Variants of a minibinder against thioredoxin

The target is thioredoxin: MTDSTPPESTGDGPTTRSPVELTDGTDYDDLLATHDLVLLEFVTSGCGICASMEPVLGAVARSAPGVVATVNAGLVPDLTAEFDVRSVPTLVVLRDGEAVARFDDGFQQADTLVDALEAHAAQ

The starting binder is: RNRAVRKLASLDGVPMKDLKENVKEVLELMKEEGLSDDNAMDIYRFLKKVYKALERGDYRGEENAKVGFAYLAKLLAQ

Structure prediction before any mutation:
């Protein structure tokens, strides 16, 4: 018997969102099926630069259009290869499943990531 | 007065041997100035993690974290 009752939560809406943690390719596919604008960060265990970006991604998730997600590159080798991830952090903006921006040169500011998402949120 | 923002921004120039005390000072200034928004709270939590790593002598986390301090100061100033 599957329990289809949604969790009882008092959702705070977009202003209190935090990044979504993806654990496999199915989570990635599901995210893209329900969101047309995504900022995806590839990380690994022990990535200090990735760790120092946590407050930045929190701010982006609260203030930008789209959804912010993170994934451990080791858990998604096919996806890691698809995006040619050679270093972490690597961040990709996806619009309708297609990469429209990429950041793989280290730390990124919140303003930079918000601007990238806003640039691709046009309807 | 935004003493926490200026002190946080200055951490990139702090020698490793002094970083623990300087991070502690930022934490104290942030508590004094208030943790009233989500960005300040997130930065505070991150810096507490950094402080705990410095207490353990975990220098690898320290060096990587320094890459972001100036940018976190900019975020805190918003």
């Amino acid at each position: 018997m599957t329990d289809s009752t949604p969790p009882e939560s008092t959702g705070d809406g977009p202003t209190t969102r935090s990044p979504v943690e993806l654990t496999d390719g199915t989570d990635y596919d599901d995210l893209l099926a329900t969101h047309d604008l995504v900022l995806l960060e590839f990380v690994t265990s022990g990535c200090g630069i990735c760790a120092s970006m946590e407050p930045v991604l929190g701010a982006v998730a609260r203030s930008a259009p789209g959804v912010v997600a993170t994934v451990n590159a080791g858990l998604v080798p096919d996806l890691t290869a698809e995006f040619d991830v050679r270093s972490v952090p690597t961040l990709v903006v996806l619009r309708d499943g297609e990469a429209v921006a990429r950041f793989d040169d280290g730390f990124q500011q919140a303003d930079t990531l918000v601007d990238a998402l806003e640039a691709h949120a046009a309807q | 007065r935004n003493r926490a923002v200026r002190k946080l921004a200055s951490l990139d120039g702090v020698p490793m041997k002094d970083l623990k005390e300087n991070v502690k000072e930022v934490l104290e200034l942030m508590k004094e100035e208030g943790l009233s928004d989500d960005n300040a709270m997130d930065i505070y939590r991150f810096l507490k993690k950094v402080y705990k790593a410095l207490e353990r002598g975990d220098y690898r986390g320290e060096e990587n974290a320094k890459v972001g301090f100036a940018y976190l100061a900019k975020l805190l100033a918003q």

All structures and outcomes here are computed predictions, untested by experiment.

The first variant makes the edit F46->I in binder helix 3 and is predicted to bind far worse than the starting baseline. The phenylalanine ring lies against target A51, S52 and P55, whereas with isoleucine the binder cannot be placed reliably. A smaller, branched side chain probably cannot cover this helical surface.

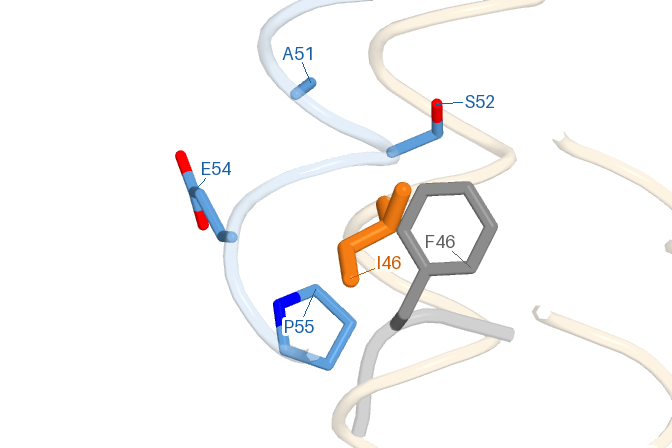
F46->I beside target A51, S52, E54 and P55, with the old side chain gray, the new one orange and target residues blue. Each close-up shows one of several predicted models, with close polar atoms joined by dashes; the description keeps to bonds found in a majority of the models.

L75->N, in binder helix 4, is predicted to be severely damaging. Leucine makes nonpolar contact with target P55 and A59, and the variant has no dependable binding arrangement. A polar amide is likely a poor match for that hydrophobic patch.

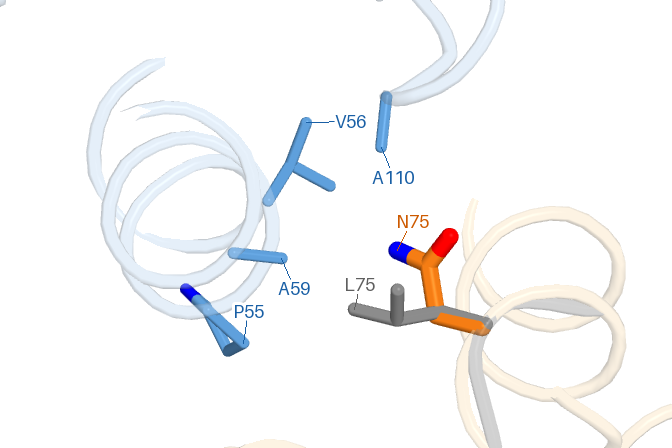
L75->N laid onto the baseline pose, with target P55, V56, A59 and A110.

I43->W, in binder helix 3, is strongly disfavored by the calculation. Isoleucine rests against target P55, and with tryptophan the binder's position becomes uncertain. The indole may be too bulky for the space beside the proline.

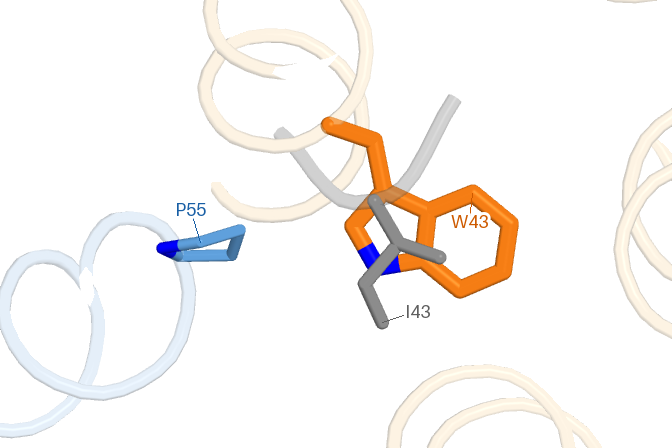
I43->W next to target P55.

With G61->F in binder helix 4, predicted affinity increases greatly. Glycine has no steady contact, while the new ring reaches target G46, C47, G48 and A51, where a loop meets a helix. These small residues plausibly let a flat ring approach closely. Elsewhere, binder V67 gains contact with target F107, and binder Y71 meets target V56 and hydrogen-bonds to the A110 backbone, although binder D38 loses its salt bridge to target R62. This variant becomes the baseline.

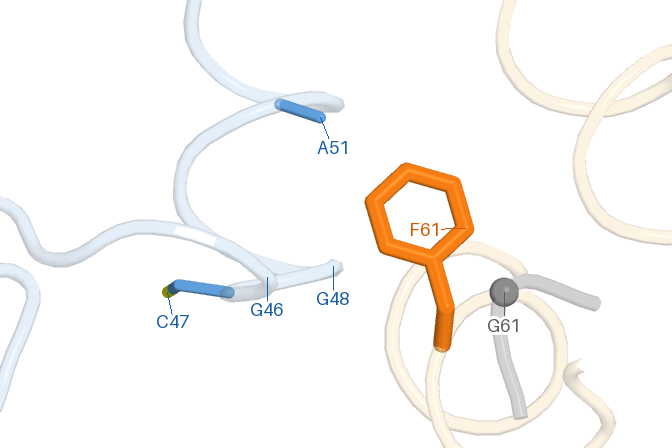
G61->F with target G46, C47, G48 and A51.

D38->I, in binder helix 3, sharply decreases predicted affinity. Both side chains touch target R62, and the salt bridge is already absent from the baseline, so the contacts do not explain the loss. A negative charge near the arginine may still help.

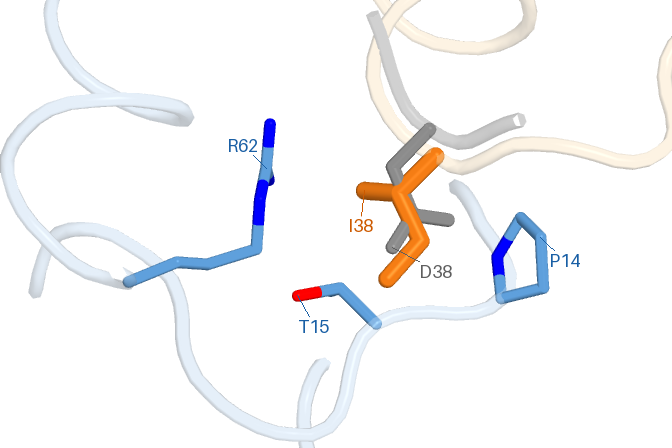
D38->I with target P14, T15 and R62.

The variant combining K49->Y in binder helix 3 with G68->W in helix 4 is predicted to bind much worse. Tyrosine trades the lysine's salt bridge to target E54 for contact with target G48 and A51. Where glycine only grazes target S52 and F107, tryptophan presses against both, reaches target G48 and I49, and hydrogen-bonds to S52. Meanwhile, binder F61 loses target C47 and G48. The missing charge pair, crowding by the new rings, or both could be responsible.

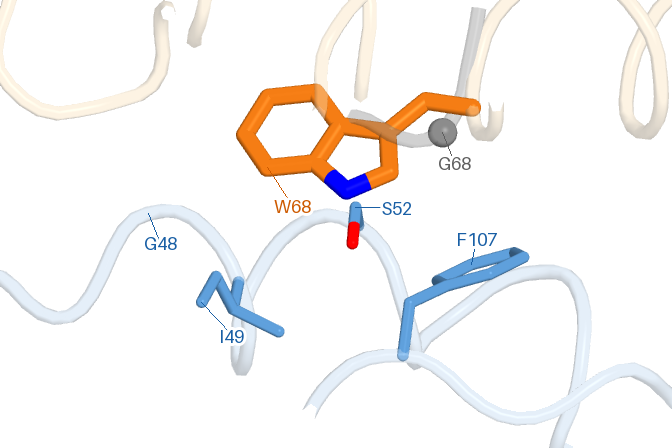
G68->W among target G48, I49, S52 and F107.

The calculation also strongly disfavors the single binder edit K49->I. The salt bridge to target E54 disappears, and isoleucine finds no lasting contact in its place. This suggests that the charge pair is important in itself.

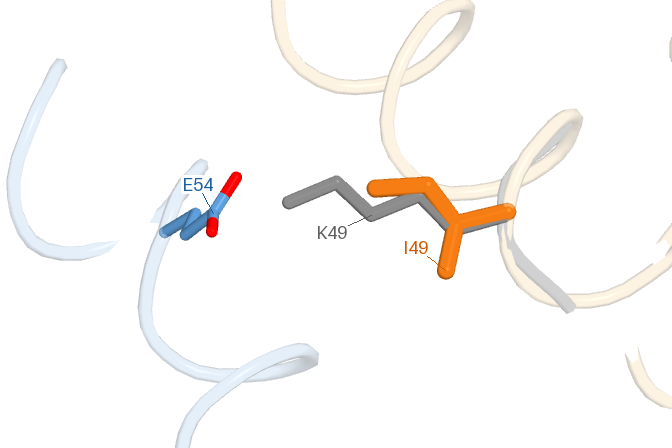
K49->I near target E54.

F61->A, in binder helix 4, is predicted to be damaging. Of the target patch covered by the ring, alanine only brushes G46 and G48. Binder Y71 also loses target V56 and its hydrogen bond to A110. Both arrived with F61, so the ring may help seat the rest of the helix.

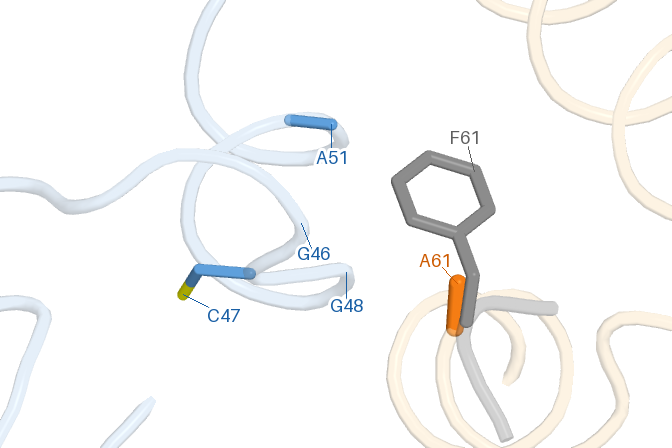
F61->A with target G46, C47, G48 and A51.

With D42->E in binder helix 3, predicted affinity decreases steeply. Either acid touches target P55 and forms a salt bridge with target R62, so the contacts offer no explanation. Perhaps the extra methylene strains the geometry of the charge pair.

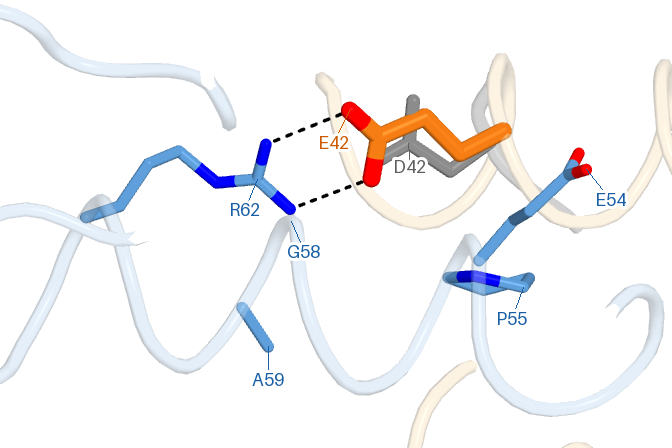
D42->E with target E54, P55, G58, A59 and R62.

Together, N39->Q and F46->M in binder helix 3 are predicted to be highly damaging. In the baseline, asparagine hydrogen-bonds to target R62 and phenylalanine covers target A51, S52 and P55. The variant yields no trustworthy placement. The longer amide may miss its partner, or flexible methionine may replace the ring poorly, but the effects cannot be separated.

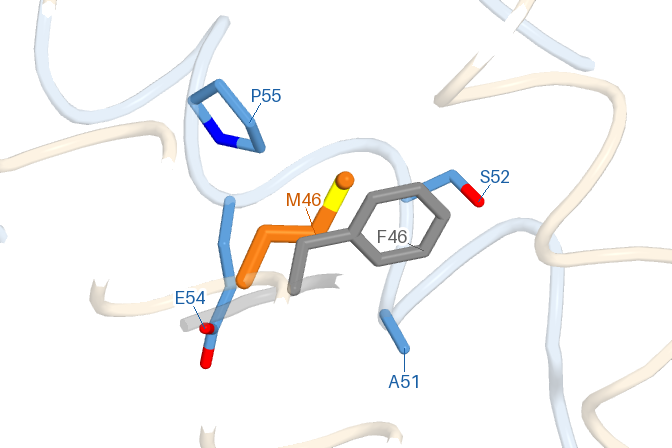
F46->M with target A51, S52, E54 and P55.

The binder carrying I43->D is predicted to bind far worse. The edit puts a charge where isoleucine meets target P55, and how the chains fit together becomes unclear. Taken with the tryptophan variant, this suggests a need for a nonpolar side chain of moderate size.

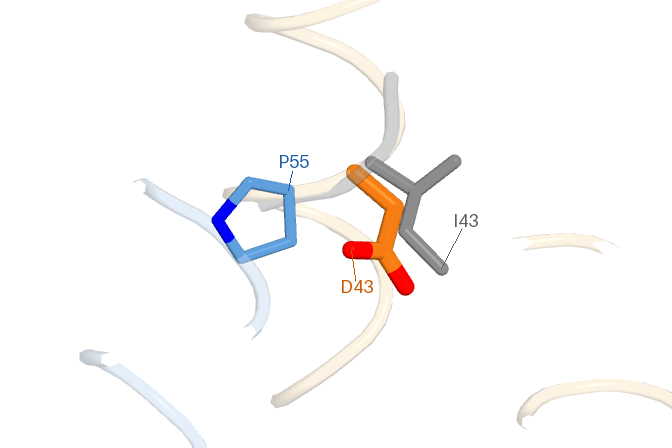
I43->D laid onto the baseline pose, beside target P55.

Pairing E28->D in binder helix 2 with N64->Q in helix 4 is predicted to be advantageous. Neither acid at position 28 has a steady target contact. Glutamine keeps the asparagine's contact with target G48 and adds a hydrogen bond to its backbone, presumably through longer reach. That bond is a plausible source of the gain, though neither edit is tested alone. Both enter the baseline.

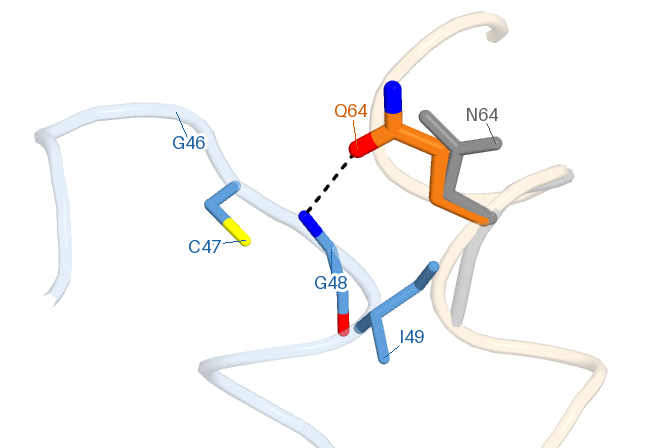
N64->Q with target G46, C47, G48 and I49.

D38->Y with K49->N, both in binder helix 3, is heavily disfavored by the calculation. Tyrosine still touches target R62 but lacks the negative charge, and asparagine contacts target M1 instead of pairing with E54. The binder shifts, its F61 leaving target G46 and C47 and its A65 leaving target G48. The result agrees with the earlier losses on removing either charge, without showing which edit matters more.

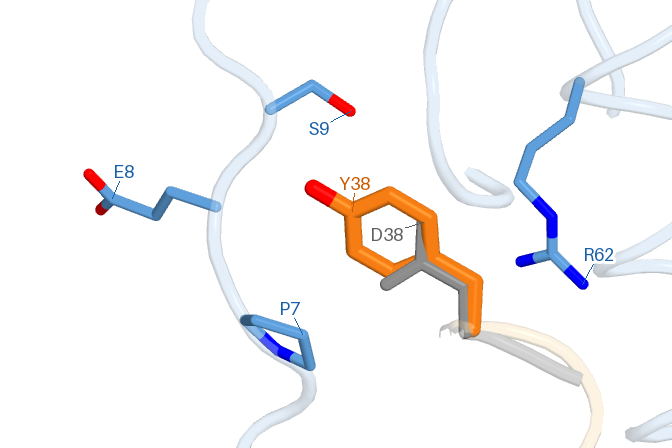
D38->Y with target P7, E8, S9 and R62, the old binder laid onto the new pose.

Y71->I, in binder helix 4, brings a large decrease in predicted affinity. Isoleucine retains contact with target F107 and Q109 but loses V56 and the hydrogen bond to the A110 backbone. Tyrosine's length and hydroxyl both seem useful here.

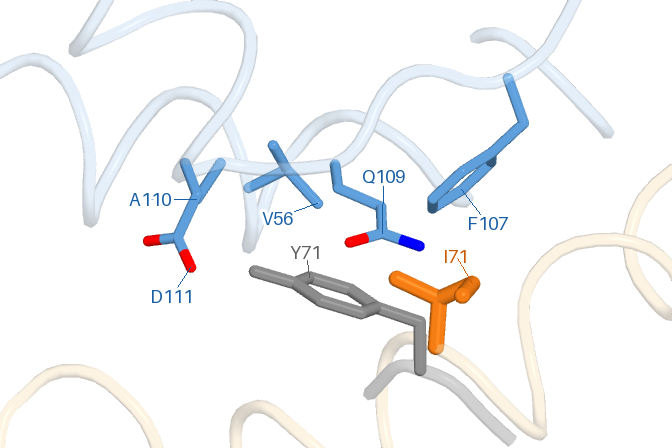
Y71->I with target V56, F107, Q109, A110 and D111.

A variant with Q64->N and G68->A, both in binder helix 4, is predicted to bind much worse. Asparagine touches target G48 and I49 without the backbone hydrogen bond, and alanine sits against target F107, which glycine only skims. Binder F61, A65 and V67 lose target G46, G48 and I49, respectively. The lost bond may matter, and the added methyl may nudge the helix away, but neither cause is isolated.

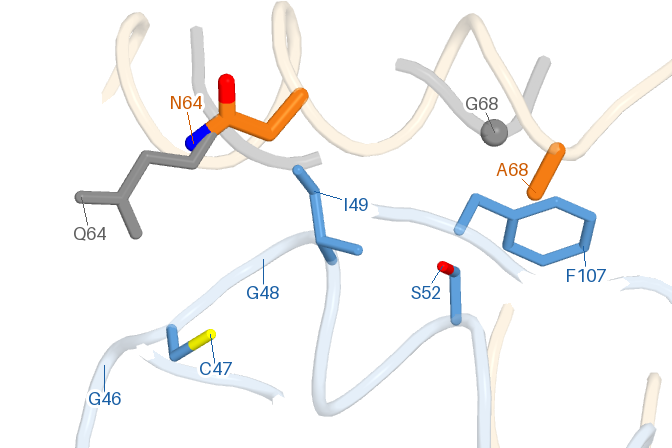
Q64->N and G68->A with target G46, C47, G48, I49, S52 and F107.

E62->A, in binder helix 4, is favored by the calculation. Neither side chain contacts the target consistently, but binder Q64 gains contact with target I49. The benefit appears indirect, perhaps through alanine's helix preference or the removal of a charge. The edit is kept.

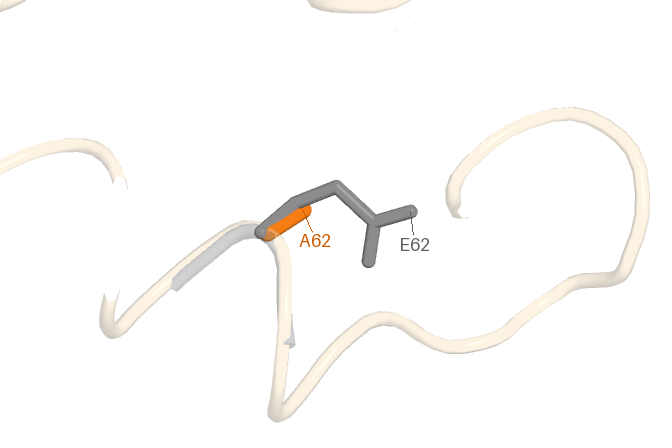
E62->A on the binder, with no target residue close enough to draw.

The best design overall carries E28->D, G61->F, E62->A and N64->Q. It is predicted to bind far better than the start, with a confidently modelled interface.

Its sequence is: RNRAVRKLASLDGVPMKDLKENVKEVLDLMKEEGLSDDNAMDIYRFLKKVYKALERGDYRFAEQAKVGFAYLAKLLAQ

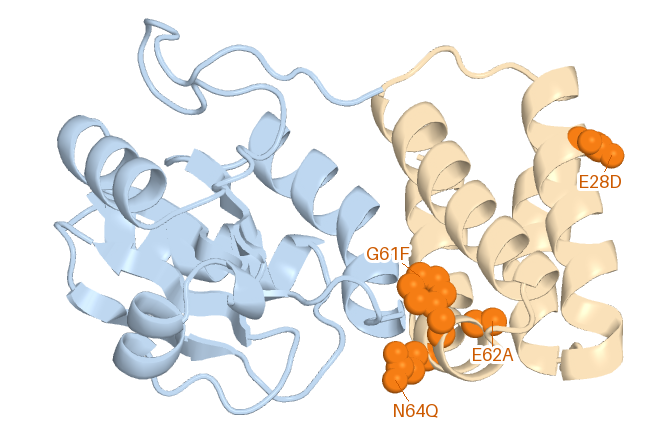
The final complex, with the target pale blue, the binder pale orange and side chains that differ from the start as orange spheres.

The predictions favor a binder that surrounds target P55 with nonpolar side chains: a medium-sized I43, an aromatic F46, and leucines at 72 and 75. Binder helix 3 also matches the target's charges, with K49 facing target E54, and D38, D42 and the neutral amide N39 gathered at target R62. On binder helix 4, the preferred set is an aromatic F61 over target G46 to G48 and A51, Q64 reaching the backbone of target G48, and Y71 touching target V56, F107 and Q109 while bonding to the A110 backbone.

The calculations argue against shrinking binder residues 46, 61 or 71, putting polar groups at 43 or 75, adding bulk at 43, removing the charge at 38 or 49, and even lengthening the acid at 42. Glycine is the safer choice at binder position 68, although its replacements are seen only alongside other edits.